# Design review: a helical minibinder against elongation factor P

Target, elongation factor P from Erythrobacteraceae (possibly a single domain): MAMLYIAGMTVRAFASILALCASFLPSASPVAAHDIGVVPQGRYQCALPGDAEGRAYVAMPDLSFRISSASRYSHVSGKGIYLFEGDTLVFTRGPLKDMRLRRIPGGLFQQVKSDGTLGRVRCNRIAR

Starting binder, 81 residues: QSEEEEEEDKEDMEEAIKLVRKILKKYGLKEIFEEVEQAIKNKDKKRLKELADEVRRKAGPDGQQGYGLMMIILEYVEQNQ

Predicted complex (target, then binder):
Amino acid sequence: MAMLYIAGMTVRAFASILALCASFLPSASPVAAHDIGVVPQGRYQCALPGDAEGRAYVAMPDLSFRISSASRYSHVSGKGIYLFEGDTLVFTRGPLKDMRLRRIPGGLFQQVKSDGTLGRVRCNRIAR
Amino acid sequence: QSEEEEEEDKEDMEEAIKLVRKILKKYGLKEIFEEVEQAIKNKDKKRLKELADEVRRKAGPDGQQGYGLMMIILEYVEQNQ
Repeated sequence: MAMLYIAGMTVRAFASILALCASFLPSASPVAAHDIGVVPQGRYQCALPGDAEGRAYVAMPDLSFRISSASRYSHVSGKGIYLFEGDTLVFTRGPLKDMRLRRIPGGLFQQVKSDGTLGRVRCNRIAR
Repeated sequence: QSEEEEEEDKEDMEEAIKLVRKILKKYGLKEIFEEVEQAIKNKDKKRLKELADEVRRKAGPDGQQGYGLMMIILEYVEQNQ
């Protein structure tokens, strides 16, 4: 775990020496099929996170949703369908249609903007 | 049921079919999708239930999602007998 913190800063310095060690190439980690399986059921609250220096936490209840099954969600304005593809939660029908959230560590989902970049909104499960 | 609700239910079913096709293609299960299409055409609820179970078993990590989408299709067929 800790070794990932250093490797990104020195990539050029190490490239020429170790390209030939075939026997311990880190294989591409198998994408464990288990990592793409399930969005935990429950109610999710979405918000703009605050920080210690200035920005207040701002709840965004119009984006909040409940995952009710492996394919359905509900929202205050209705129900819909989602697909969880890789690490991305895509709402394909219903009030949140076209919203995309990327799973990030800590059981959190981060907004993905329409241009594919990460936005500021985060969603987390607040009840089962 | 209002006309708006009927249109939303139809669109939900059409989306569920599209997503089931995507999942089944990912796992090389085109023949199962052809059977899903035929069962929908025939309004064969028993067959759709059997196919939902088969999708759950065969679509690997996406099995639960596939099953859920098949249940949306089955619900639509049940409501529109």

The site lay mainly on target strands, where hydrophobic Ile81 and Leu83 sat among basic Arg72, Lys79 and Arg93, polar Thr92 and acidic Glu85. All structures and binding outcomes here came from computation, not measurement.

On binder helix 1, Glu11 and Asp12 formed salt bridges with target Arg93, and Asp12 also paired with target Lys79. Binder Glu15 lay against target Ile81, Thr92 and Arg93, while binder Lys22 paired with target Glu85. Helix 4 met the target's loop residue Ser71, along with Arg72, Ile81 and the backbone of Phe84.

Each mutant was built from and compared with the incumbent, the best design up to that point.

## Glu15Leu and Ile72Tyr

Under Glu15Leu and Ile72Tyr, predicted affinity fell sharply. Binder Glu15 had hydrogen-bonded to target Thr92, which a leucine side chain cannot do. Binder Ile72, on helix 4, had rested against target Arg72 and Ile81, where tyrosine may have been too bulky. The mutant could not be placed reliably, so both explanations remained inferences.

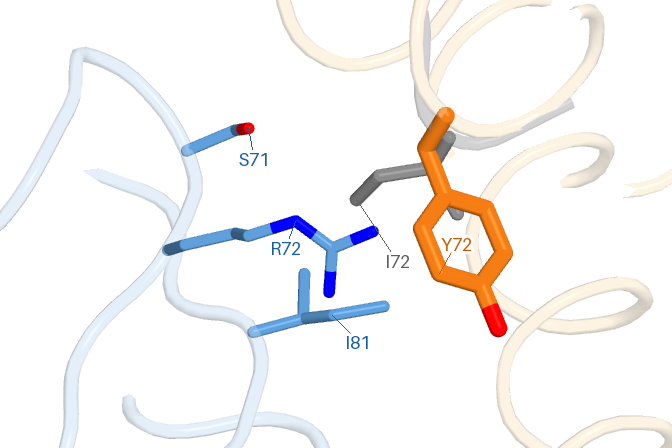
Ile72Tyr overlaid on the earlier design's pose, with the old side chain gray, the new one orange, and target Ser71, Arg72 and Ile81 blue. The close-ups each come from a single predicted structure, whose polar contacts are dashed; the description keeps to bonds found in a majority of the models.

## Glu11Lys and Gln64Glu

The computed effect of Glu11Lys and Gln64Glu on binding was favorable, and both were carried forward. Binder position 11 traded its salt bridge with target Arg93 for simple packing, and binder Glu8 took up a bridge to that arginine. Position 64, on helix 4, only grazed target Ala70 before and after. Glu8 may have been the better-placed partner for the arginine, but neither change was tested alone.

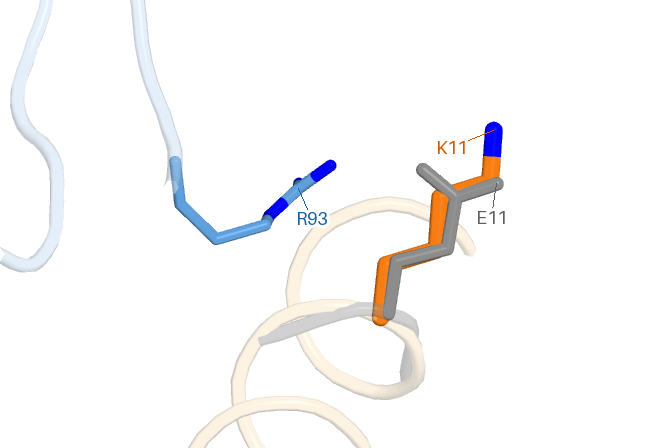
Glu11Lys beside target Arg93.

## Glu64Lys and Gln65Arg

Carrying Glu64Lys and Gln65Arg, the binder was predicted to attach far less firmly. Binder Gln65 had touched target Phe84 and hydrogen-bonded to its backbone, whereas Glu64 had been peripheral. No dependable binding mode emerged, though a long, charged arginine plausibly fitted poorly against the strand backbone.

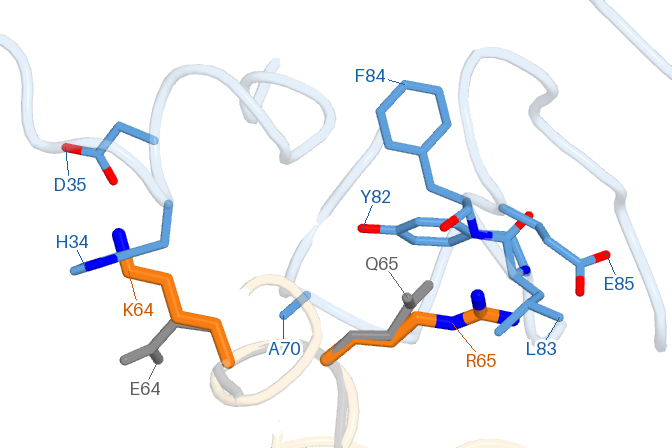
Gln65Arg and Glu64Lys overlaid on the earlier pose, near target Ala70, Tyr82, Leu83, Phe84 and Glu85.

## Glu8Gly and Glu15Asp

Following Glu8Gly and Glu15Asp, the design was expected to bind much less tightly, and its placement became uncertain. Glycine removed the side chain that had paired with target Arg93 and may have loosened helix 1. Aspartate kept the charge at binder position 15 but, being a carbon shorter, perhaps could not reach target Thr92.

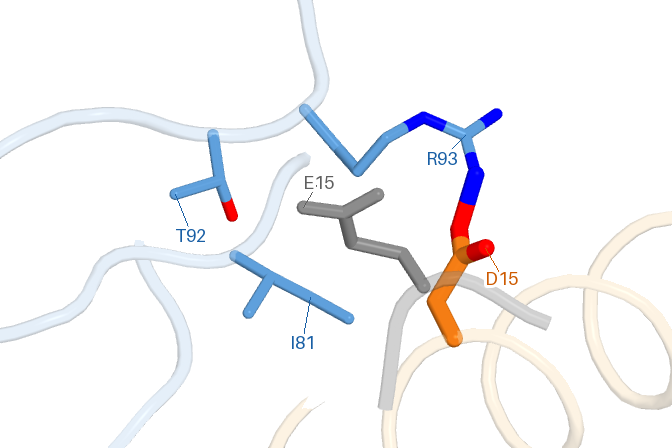
Glu15Asp with target Ile81, Thr92 and Arg93.

## Glu15Gln

With Glu15Gln in place, the target was held far more weakly in the prediction. Binder Gln15 still touched target Thr92 and Arg93, and hydrogen-bonded to both the side chain and backbone of Thr92, but it left Ile81. On helix 4, the backbone hydrogen bond to target Ser71 passed from Gly68 to Gln65, and Glu64 reached target Val38. Since glutamine nearly matches glutamate in size, the result suggested that negative charge near target Arg93 mattered.

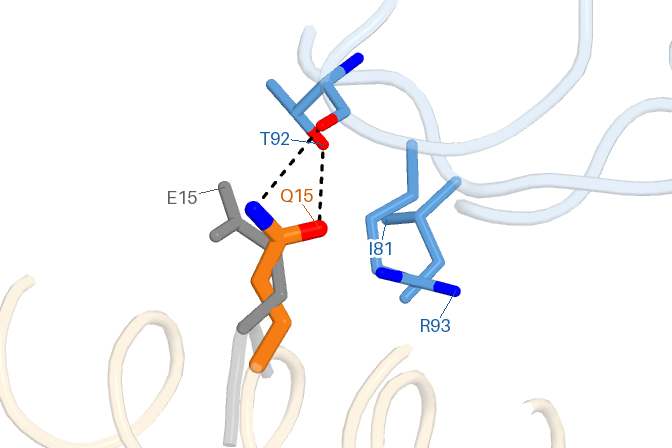
Glu15Gln with target Ile81, Thr92 and Arg93.

## Gln65Val

Under Gln65Val, modelled affinity dropped steeply, and no trustworthy complex was obtained. Valine has no side-chain amide to offer the backbone of target Phe84, and its branched shape suits helices poorly. Either could have accounted for the loss.

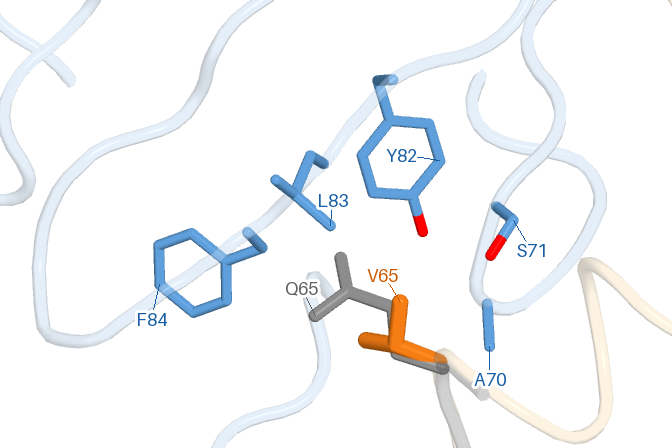
Gln65Val among target Ala70, Ser71, Tyr82, Leu83 and Phe84.

## Glu15Asn and Glu64Ser

For Glu15Asn and Glu64Ser, the predicted effect on binding was strongly unfavorable. The new contacts could not be established. Asparagine gave up both the charge and the reach that binder Glu15 had brought to target Thr92 and Arg93. That seemed a likelier cause than serine at position 64, where the incumbent only brushed target Ala70.

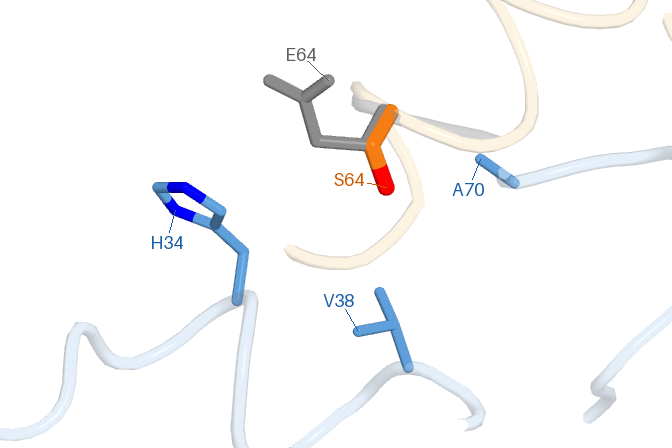
Glu64Ser overlaid on the earlier pose, with target His34, Val38 and Ala70.

## Glu6Gln and Gln65Asn

Carrying Glu6Gln and Gln65Asn, the binder was predicted to attach more firmly, and this mutant became the incumbent. Binder Asn65 preserved the hydrogen bond to the target's Phe84 backbone while its packing moved from Phe84 to Leu83. Binder Asp12 gained a salt bridge with target Arg72, and Glu64 settled against target Val38.

Position 6, on helix 1, made no lasting contact in either form. The shorter amide at 65 was therefore the likelier contributor, perhaps by seating helix 4 closer, although its effect was not isolated.

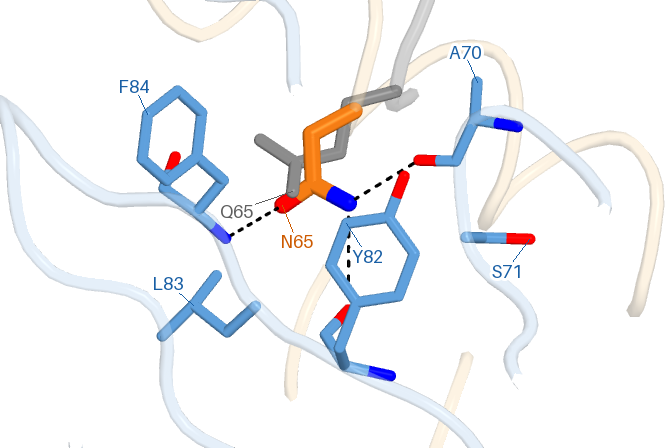
Gln65Asn among target Ala70, Ser71, Tyr82, Leu83 and Phe84.

## Ile72Trp

Following Ile72Trp, the design was expected to bind far less tightly. The tryptophan kept contact with target Arg72 and Ile81, extended to Lys79 and Gly80, and hydrogen-bonded to the Ser71 backbone. However, binder Asp12 lost its salt bridge with target Arg72. The large ring may have disturbed that arginine at a cost greater than the added contact repaid.

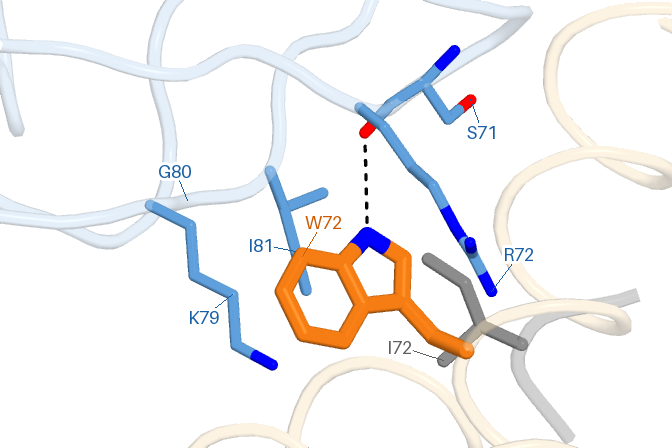
Ile72Trp with target Ser71, Arg72, Lys79, Gly80 and Ile81.

## Lys22Ser and Leu69Phe

With Lys22Ser and Leu69Phe, the modelled hold on the target was much weaker. Binder Lys22 had no persistent partner in this incumbent, and serine found none. On helix 4, Phe69 kept leucine's contact with target Ser71 and spread onto Ile81 and Leu83, while binder Glu15 lost touch with Ile81. The ring may have crowded helix 1 off that hydrophobic patch.

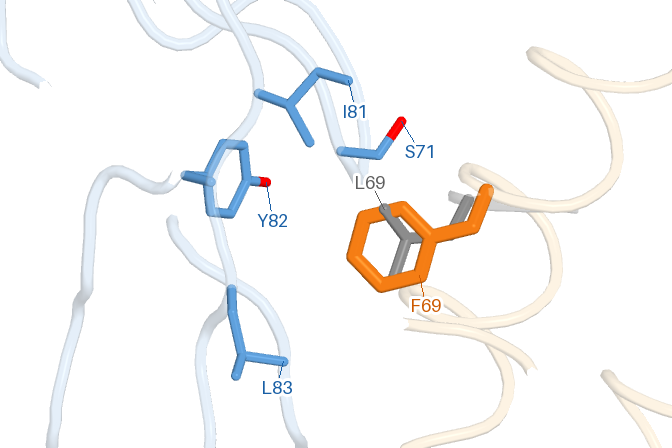
Leu69Phe with target Ser71, Ile81, Tyr82 and Leu83.

## Glu8Gln and Leu69Ser

Under Glu8Gln and Leu69Ser, computed affinity declined greatly, leaving the binder without a well-defined position. Glutamine removed the charge that had paired with target Arg93, and serine removed most of the side chain that had covered target Ser71. Either loss could have been responsible.

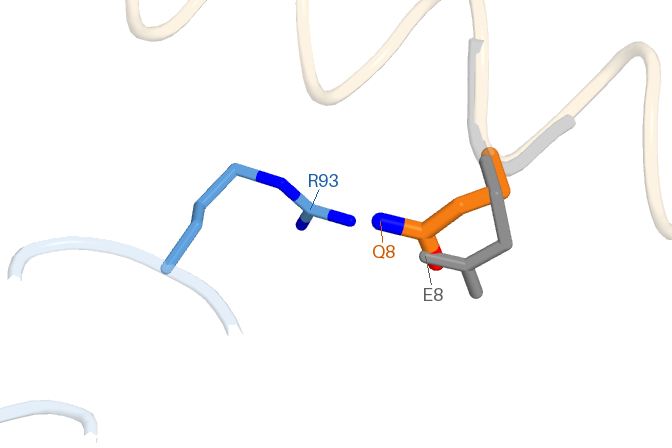
Glu8Gln overlaid on the earlier pose, beside target Arg93.

## Lys11Ser and Glu75Asp

Lys11Ser and Glu75Asp together had a very unfavorable predicted effect on binding. Binder Ser11 scarcely reached target Arg93, against which lysine had lain. Asp75, on helix 4, retained the salt bridge with target Arg72. Yet binder Glu8 lost its bridge to target Arg93, and binder Asp12 its bridge to Arg72. The longer side chains may have helped position both arginines for their other partners.

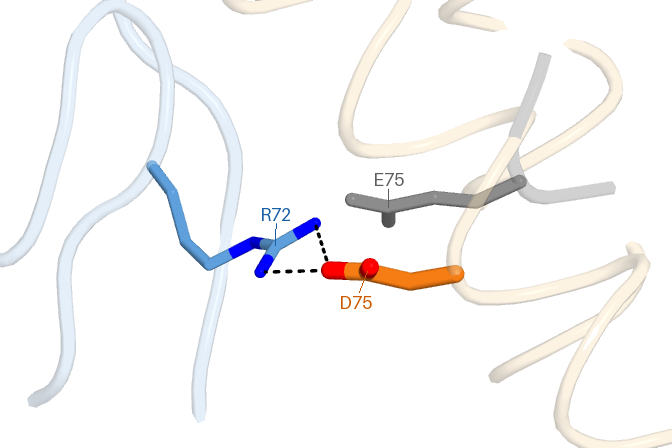
Glu75Asp beside target Arg72.

## Leu69Lys and Ile72Val

Carrying Leu69Lys and Ile72Val, the binder was expected to attach much less firmly, and its docking was unresolved. The original pair had presented a nonpolar face to target Ser71, Arg72 and Ile81. Lysine introduced positive charge near a basic region and valine trimmed the packing surface, so both plausibly weakened that face.

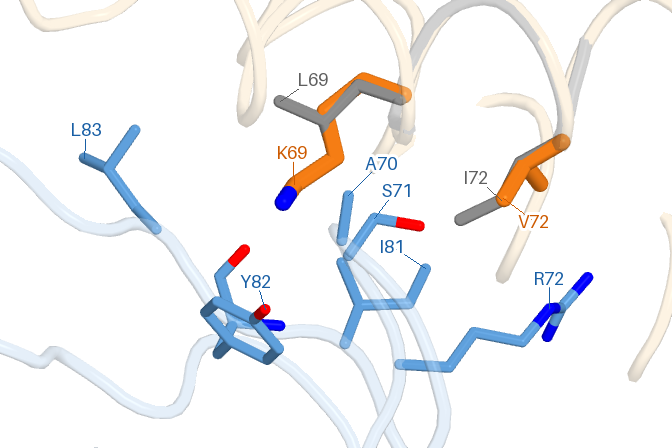
Ile72Val and Leu69Lys overlaid on the earlier pose, near target Ser71, Arg72, Ile81 and Leu83.

## Asp12Tyr

Following Asp12Tyr, the design was predicted to bind less tightly. Binder Asp12 had bridged target Arg72 and Arg93, whereas tyrosine lay along target Lys79, Gly80 and Ile81. The new packing apparently made up only part of the lost charge pairing.

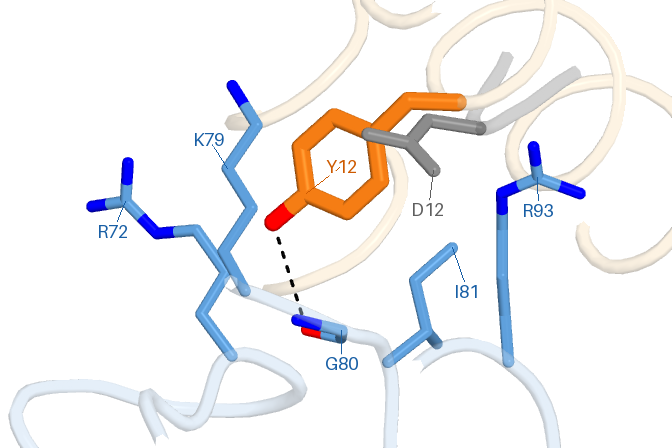
Asp12Tyr with target Arg72, Lys79, Gly80, Ile81 and Arg93.

## Lys22Tyr

With Lys22Tyr, the target was held more tightly in the prediction, and the change was kept. Where the incumbent's lysine had lacked a stable contact, binder Tyr22 lay against target Glu85 and hydrogen-bonded to it. A rigid ring tipped with a hydroxyl probably engaged that glutamate more consistently than a flexible lysine.

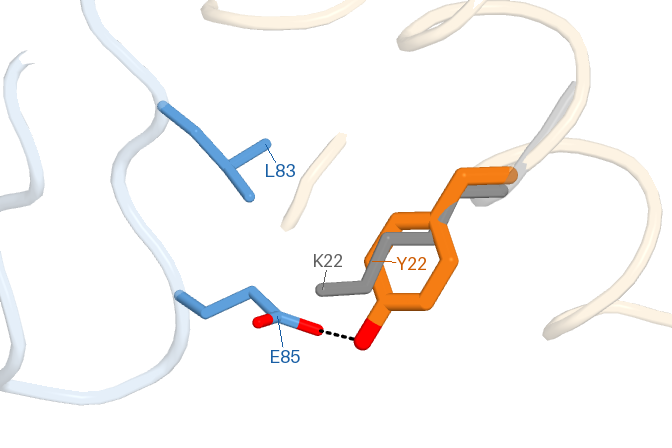
Lys22Tyr with target Leu83 and Glu85.

## Leu19Phe and Tyr22Lys

Under Leu19Phe and Tyr22Lys, predicted affinity fell far below the incumbent's. On helix 1, Phe19 kept leucine's contact with target Thr92 and added Leu83. Binder Leu69 also met Leu83, but binder Ile23 lost it, and Glu15 left target Ile81. The restored Lys22 paired with target Glu85 while binder Lys26 lost that pairing. Giving up tyrosine probably explained part of the drop, and crowding by phenylalanine may have added to it.

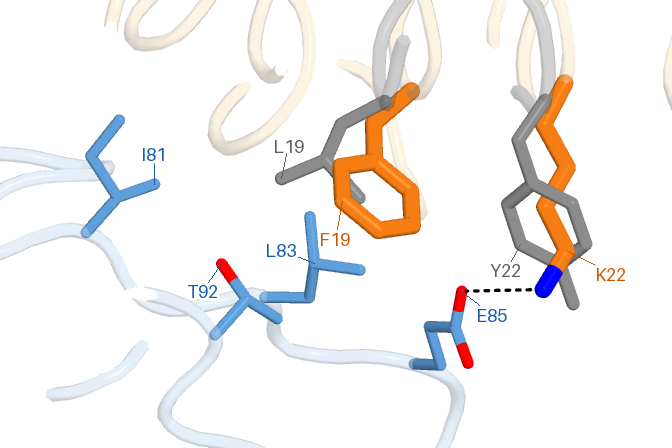
Leu19Phe and Tyr22Lys with target Ile81, Leu83, Glu85 and Thr92.

## The resulting design

The best design was the Lys22Tyr mutant, which also carried Glu6Gln, Glu11Lys, Gln64Glu and Gln65Asn. Its predicted binding was far better than that of the starting binder, and its interface was modelled with confidence.

Final sequence: QSEEEQEEDKKDMEEAIKLVRYILKKYGLKEIFEEVEQAIKNKDKKRLKELADEVRRKAGPDGENGYGLMMIILEYVEQNQ

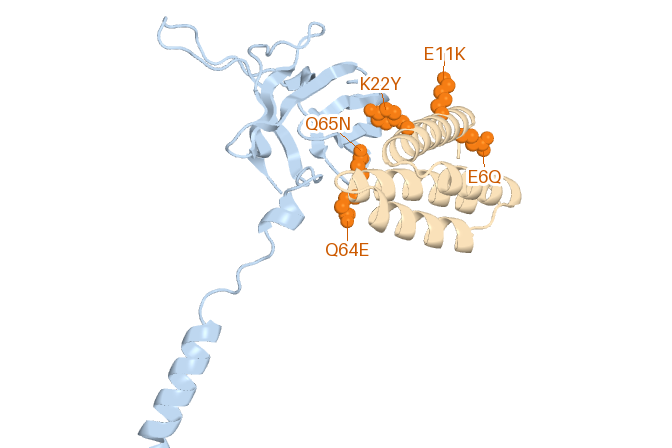
The final complex, with the target pale blue, the binder pale orange and side chains differing from the start as orange spheres.

## What the predictions favored

On helix 1, the predictions favored acids facing the target's arginines: Glu8 at Arg93, Asp12 between Arg72 and Arg93, and Glu15 against Ile81, Thr92 and Arg93. Every mutant that replaced binder Glu15 fared far worse, even with glutamine as the sole change. Further along, Tyr22 was preferred to lysine beside target Glu85, which also paired with binder Lys26.

On helix 4, they favored an amide at position 65, where the final asparagine hydrogen-bonded to the backbones of target Ala70, Tyr82 and Phe84. Binder Gly68 bonded through its backbone to target Ser71, and Glu75 paired with target Arg72. Shortening binder Glu75 and Lys11 together was disfavored.

For packing, they favored medium aliphatic side chains at binder Leu19, Leu69 and Ile72. Mutants with aromatic rings at these positions all did far worse, as did those with smaller or polar residues at 69 or 72, though only Ile72Trp was tested alone. Above all, the predictions argued against adding bulk at the expense of the arginine salt bridges or of binder Glu15's contact with target Ile81.